A zinc-dependent peptidase presents a binder with mixed chemistry. Its site combines histidines and glutamates with loops that expose both greasy side chains and bare backbone, so a partner has to satisfy polar groups and cover nonpolar ones in the same small space. The target here is one such peptidase from the bacterial candidate phyla, and the binder is a helical miniprotein of 64 residues.

The target: MIGVFQQESLKLFNIVEGVTKKYLNQSSRHAGFFRLPPNSHNLLRKQYNAITILNHIAAKNKVNFDIKVALVDVDIYIRNMNFIFGLADPSKKTALVSTYRLTGNKMEEHISKEVIHEIGHLLGLRHCSNSKCVMHFSNTLNDTKNKDITFCKDCRKKIG

The starting binder: MINISVEEFVRLAKEQGIKIEDEEQALKDVKAFFKAIEFNVKNGGKKLTISEMISLYKKFPYMN

Every structure here is a computer model, and every effect on binding is predicted from those models, not measured.

The binder starts out meeting the target with its second and third helices, the loop between them and its short tail. Each round makes one or two swaps in the best design so far.

Round 1 tries F60→Q in the binder's third helix, where the phenylalanine lies against the target's H127 and F137. Predicted binding deteriorates sharply, and the swap is dropped. The variant has no reliable docked position, so its contacts can't be read, but a flexible polar amide is plausibly a poor substitute for a ring between two aromatic neighbours.

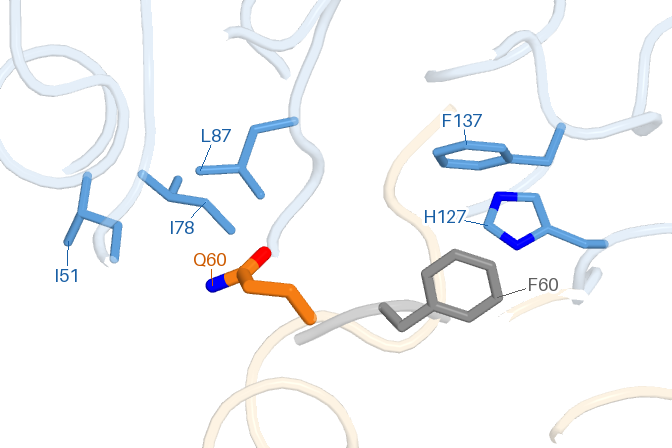
F60→Q laid onto the earlier design's pose, with the old side chain in gray, the new one in orange and target residues, including H127 and F137, in blue. Here and below, any dashes link polar atoms that lie close in one sampled model; only those that persist from model to model count as bonds in the text.

Round 2 makes N40→F in the second helix. The asparagine rests against the target's M81 and hydrogen-bonds with its N80 and N82. The swap produces weaker modelled binding and is set aside. Phenylalanine touches the same residues without the hydrogen bonds, which suggests that this loop wants a polar partner.

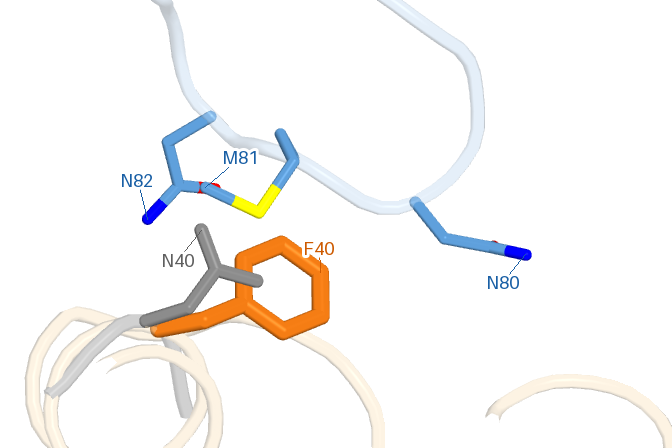
N40→F beside the target's N80, M81 and N82.

Round 3 tests A32→T, at a second-helix alanine with no lasting target contact. The swap is likely to be highly beneficial for binding, and it is carried forward. Threonine reaches the target's F137, already touched by the binder's A36 and F60, so the slightly larger side chain probably helps enclose that ring.

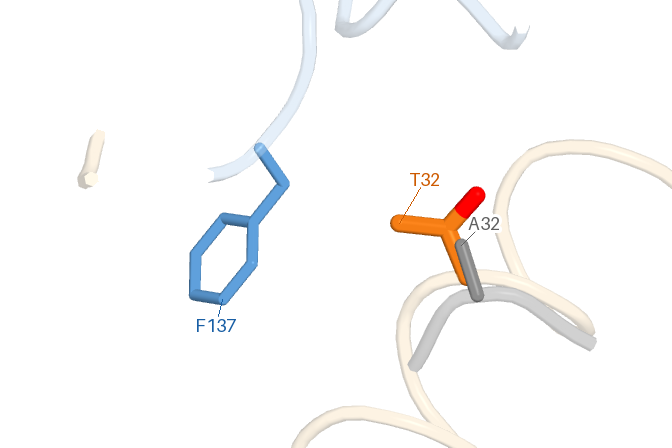
A32→T with the target's F137.

Round 4 pairs A36→L with Y62→K. The alanine touches the target's F137, while the tyrosine, at the end of the third helix, lies on its A88 and P90. Together the swaps severely impair predicted binding, and neither is kept. Leucine adds contact with the target's M81. Lysine retains a backbone hydrogen bond to the target's A88 but stops packing against it. Crowding by the leucine or loss of the ring could be responsible, and this round can't separate them.

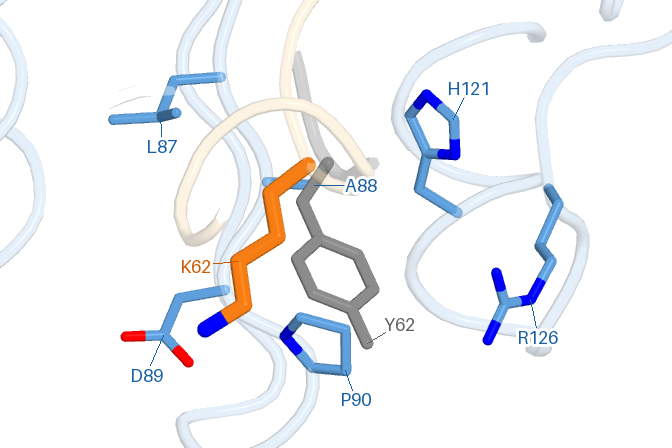
Y62→K among the target's A88, P90, H121 and R126.

Round 5 changes the binder's connecting loop with G45→M and K46→Y, where the old residues only graze the target's N82 and N80, respectively. Computed binding deteriorates, so the loop stays as it was. Methionine settles against the target's N80 and M81, while tyrosine remains marginal. The added packing doesn't explain the result, though losing a flexible glycine might strain the loop.

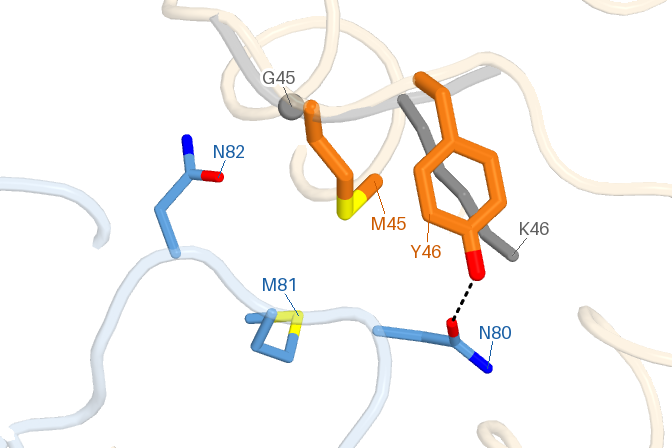
G45→M and K46→Y near the target's N80, M81 and N82.

Round 6 combines A36→K, beside the target's F137, with L56→I, at a third-helix leucine that covers its I78 and M81. The pair yields weaker predicted binding and is discarded. Lysine forms hydrogen bonds to the target's S138 and N139, but isoleucine makes only glancing contact, and the binder's F60 comes away from the target's H127 and F137. Whichever swap is responsible, the new polar contacts seem not to repay the lost packing.

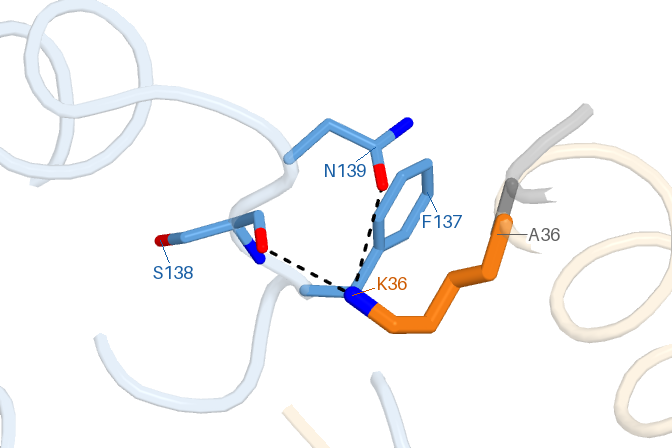
A36→K with the target's F137, S138 and N139.

Round 7 tries K46→H, at the loop lysine that brushes the target's N80. The swap is likely neutral for binding, and lysine stays. Histidine finds no steady contact, as might be expected of a position at the fringe of the interface.

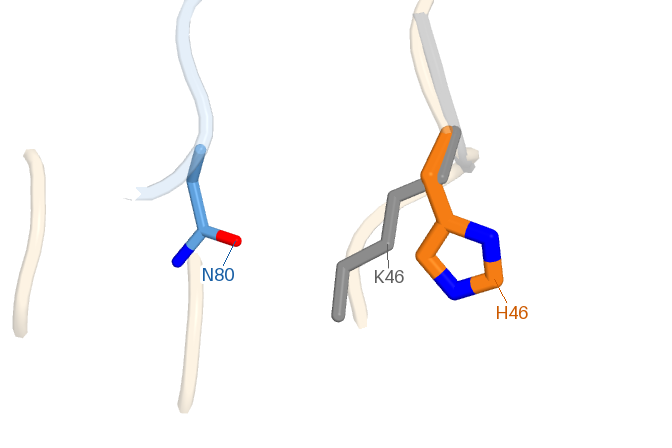
K46→H and the target's N80.

Round 8 moves to the tail with M63→R. The methionine touches the target's I78, and its backbone hydrogen-bonds to the target's H121 and H127. The swap greatly impairs modelled binding and is rejected. Arginine actually touches more of the target, reaching I78, M81, I84 and L87. All of these are hydrophobic, however, so the likely cost is a charge taken out of water with little to compensate it.

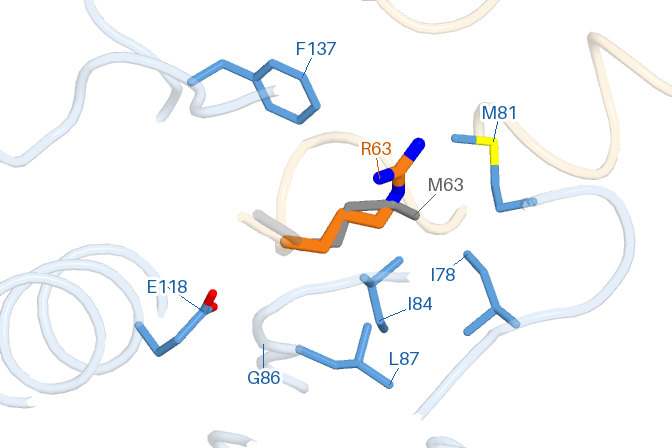
M63→R among the target's I78, M81, I84 and L87.

Round 9 makes F60→V, replacing the ring that meets the target's H127 and F137. Predicted binding deteriorates, and phenylalanine is retained. Valine only skims the histidine and loses the target's F137, so it appears too short for the job despite being hydrophobic.

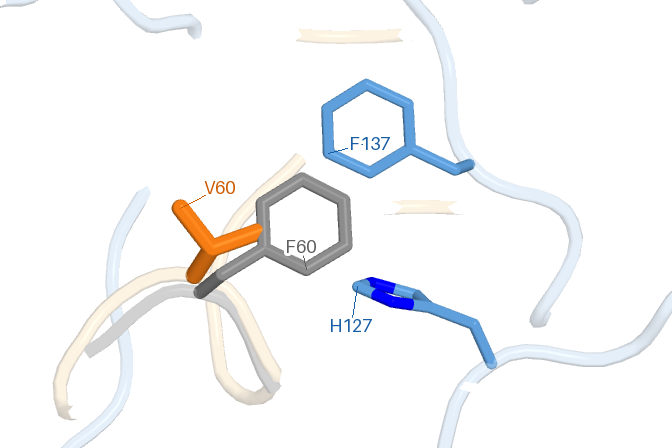
F60→V with the target's H127 and F137.

Round 10 tries F60→Y against the same two target residues. The result is weaker computed binding, and this swap is dropped too. Tyrosine keeps both contacts and adds a hydrogen bond from its backbone to the target's H127, but the binder's T32 loses touch with the target's F137. Accommodating the extra hydroxyl may disturb the packing nearby.

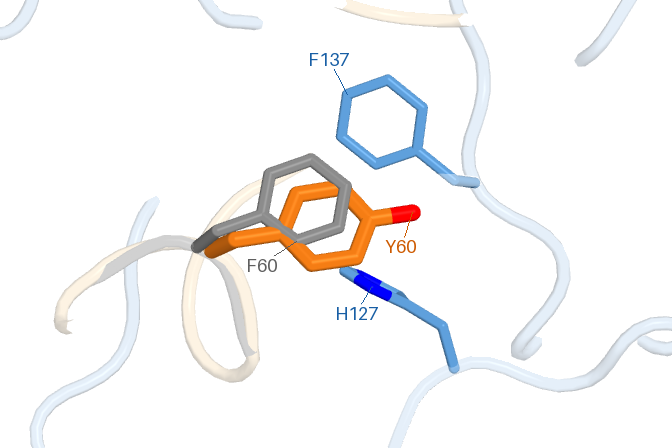
F60→Y with the target's H127 and F137.

Round 11 joins F39→E to N64→T. The second-helix phenylalanine lies on the target's N139 and T140. The terminal asparagine hydrogen-bonds to the target's E114 and to its backbone at F85, G86 and S138. The pair is likely to be very detrimental to binding and is not kept. Glutamate loses the target's T140, while threonine trades the bonds to the target's E114 and S138 for ones to its H117 and E118. Either the reduced packing or the rearranged tail could be at fault.

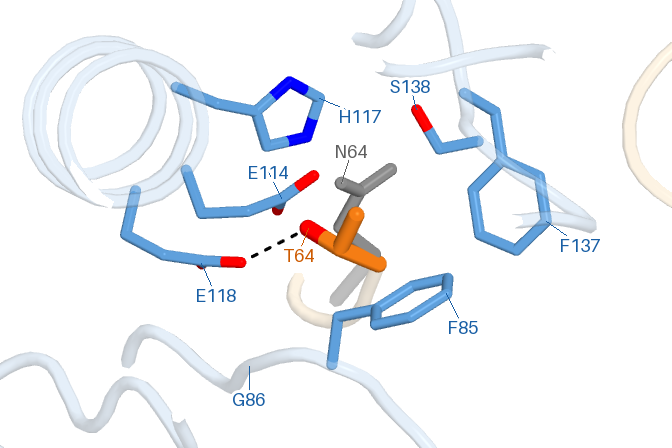
N64→T among the target's F85, G86, E114, H117 and E118.

Round 12 tests M63→D, at the tail methionine next to the target's I78. Modelled binding deteriorates steeply, so methionine remains. Aspartate preserves the backbone hydrogen bonds but touches the target's L87 instead of I78. With both a positive and a negative replacement faring badly, the simplest reading is that this hydrophobic patch disfavors charge.

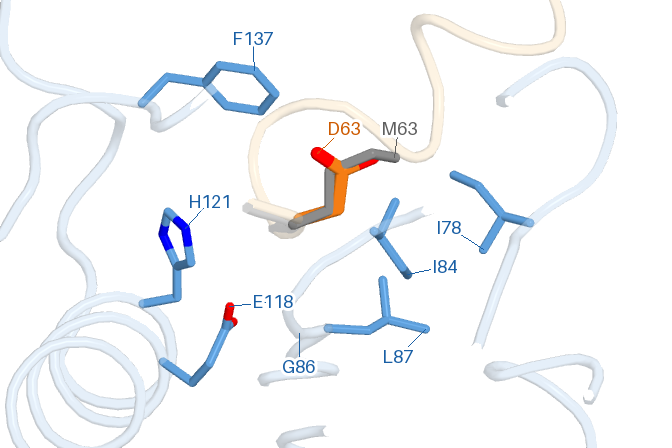
M63→D among the target's I78, I84, L87 and E118.

Round 13 makes P61→I in the third helix. The proline leans on the target's R126, and its backbone hydrogen-bonds to the target's H121. The swap produces tighter predicted binding and joins the best design so far. Isoleucine keeps both contacts, and the changes appear elsewhere. The binder's Q25 and N40 gain hydrogen bonds to the target's backbone at H127 and N80, while the binder's N64 loses its bond to the target's E114. Removing proline's rigid ring may let the binder seat itself differently.

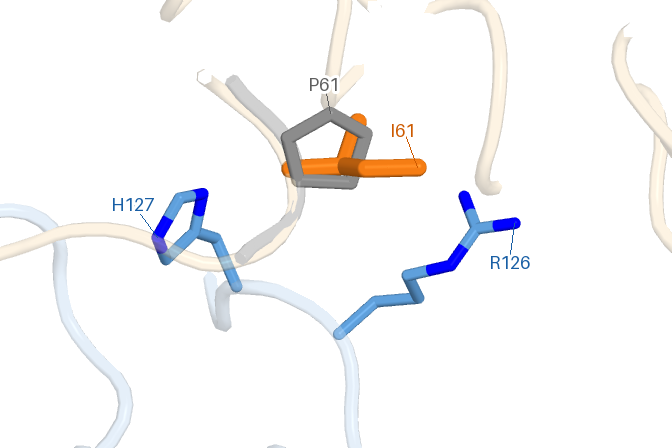
P61→I beside the target's R126 and H127.

Round 14 pairs V30→T with K59→V. The second-helix valine has no regular target contact, and the third-helix lysine touches the target's I51 and I78. The pair is likely beneficial for binding, and both swaps are carried forward. The new threonine stays off the interface, the new valine rests on the target's I78, and the binder's M63 picks up the target's M81. A nonpolar side chain may suit that isoleucine better than lysine does, but neither swap is tested alone.

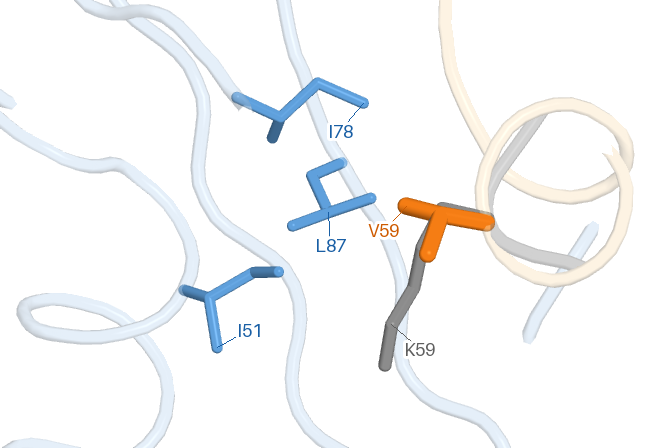
K59→V near the target's I51, I78 and L87.

Round 15 tries G45→K, at the loop glycine that just reaches the target's N82. The swap impairs predicted binding and is left out. Lysine makes no lasting contact, and the backbone of the binder's nearby N43 loses its hydrogen bond to the target's N82. Glycine may allow a loop shape that other residues resist, which would also fit round 5.

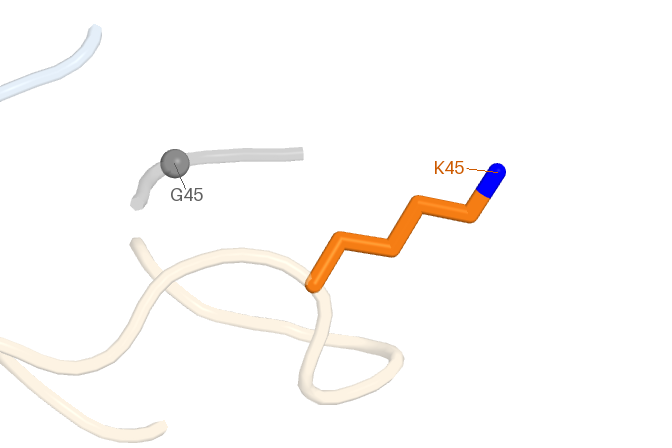
G45→K with the old binder laid onto the new pose and no target residue close enough to draw.

Round 16 combines F60→I, at the ring touching the target's H127 and F137, with I61→L, at the isoleucine against its R126. Computed binding deteriorates, and neither swap is adopted. The new isoleucine holds on to the target's F137 but loses its H127, and the leucine makes only faint contact. Both stay hydrophobic, so shape is the probable issue, though the blame can't be divided.

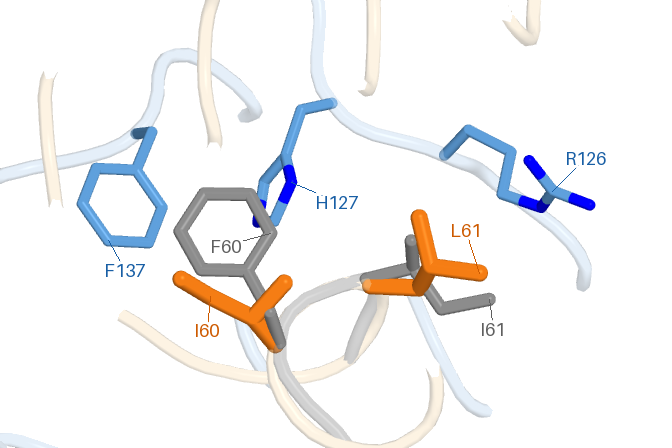
F60→I and I61→L with the target's R126, H127 and F137.

Round 17 makes Y62→K on its own. The tyrosine now lies against the target's A88, P90 and H121, with a backbone-to-backbone hydrogen bond to that alanine. The swap gives much weaker predicted binding, and tyrosine stays. Lysine hardly reaches the target and loses the hydrogen bond, and the binder's neighbouring M63 slips off the target's M81 and I84. The ring probably helps hold the tail in place. Its loss could also account for round 4, leaving the effect of A36→L unknown.

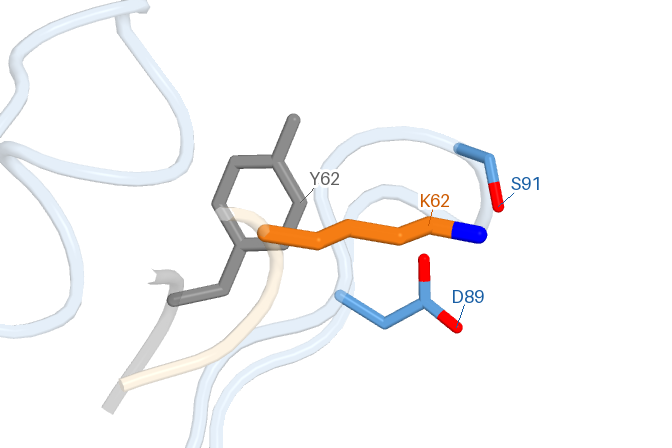
Y62→K with the old binder laid onto the new pose, near the target's D89 and S91.

The best design overall comes from round 14. It carries V30→T, A32→T, K59→V and P61→I, and it is predicted to bind far better than the starting binder, with a confidently modelled interface.

Its sequence: MINISVEEFVRLAKEQGIKIEDEEQALKDTKTFFKAIEFNVKNGGKKLTISEMISLYKVFIYMN

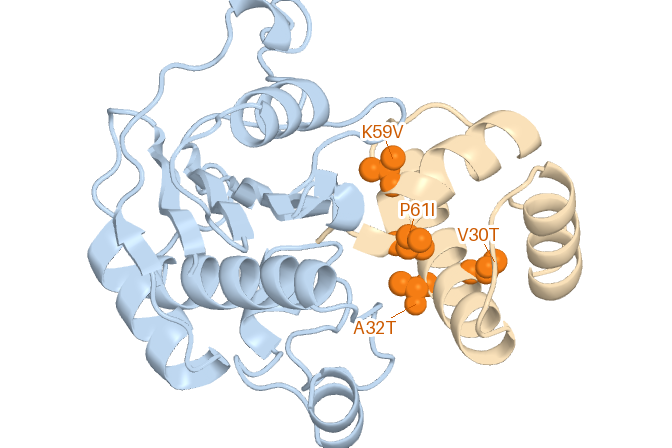
The whole final complex, with the target in pale blue, the binder in pale orange and the side chains that differ from the start as orange spheres.

The predictions favor a binder anchored by the end of its third helix and its tail. They prefer phenylalanine at position 60 against the target's H127 and F137, tyrosine at 62 over its A88 and P90, and an uncharged, hydrophobic methionine at 63 among its I78, M81, I84 and L87. Isoleucine does better than proline at binder position 61. On the second helix, threonine at 32 adds cover for the target's F137, and asparagine at 40 supplies hydrogen bonds to its N80 and N82. Glycine is preferred at 45 in the binder's loop. Support for the binder's T30, A36, F39, L56, V59 and N64 is less direct, since those positions change only in pairs.

The predictions argue against charge at binder position 63, lysine at 62 or 45, a hydrophobic ring at 40, and smaller or more polar substitutes at 60. Extra contacts alone are a poor guide, as several swaps touch more of the target and still weaken modelled binding. This site appears to reward side chains that match its shape and polarity while leaving the neighbouring anchors in place.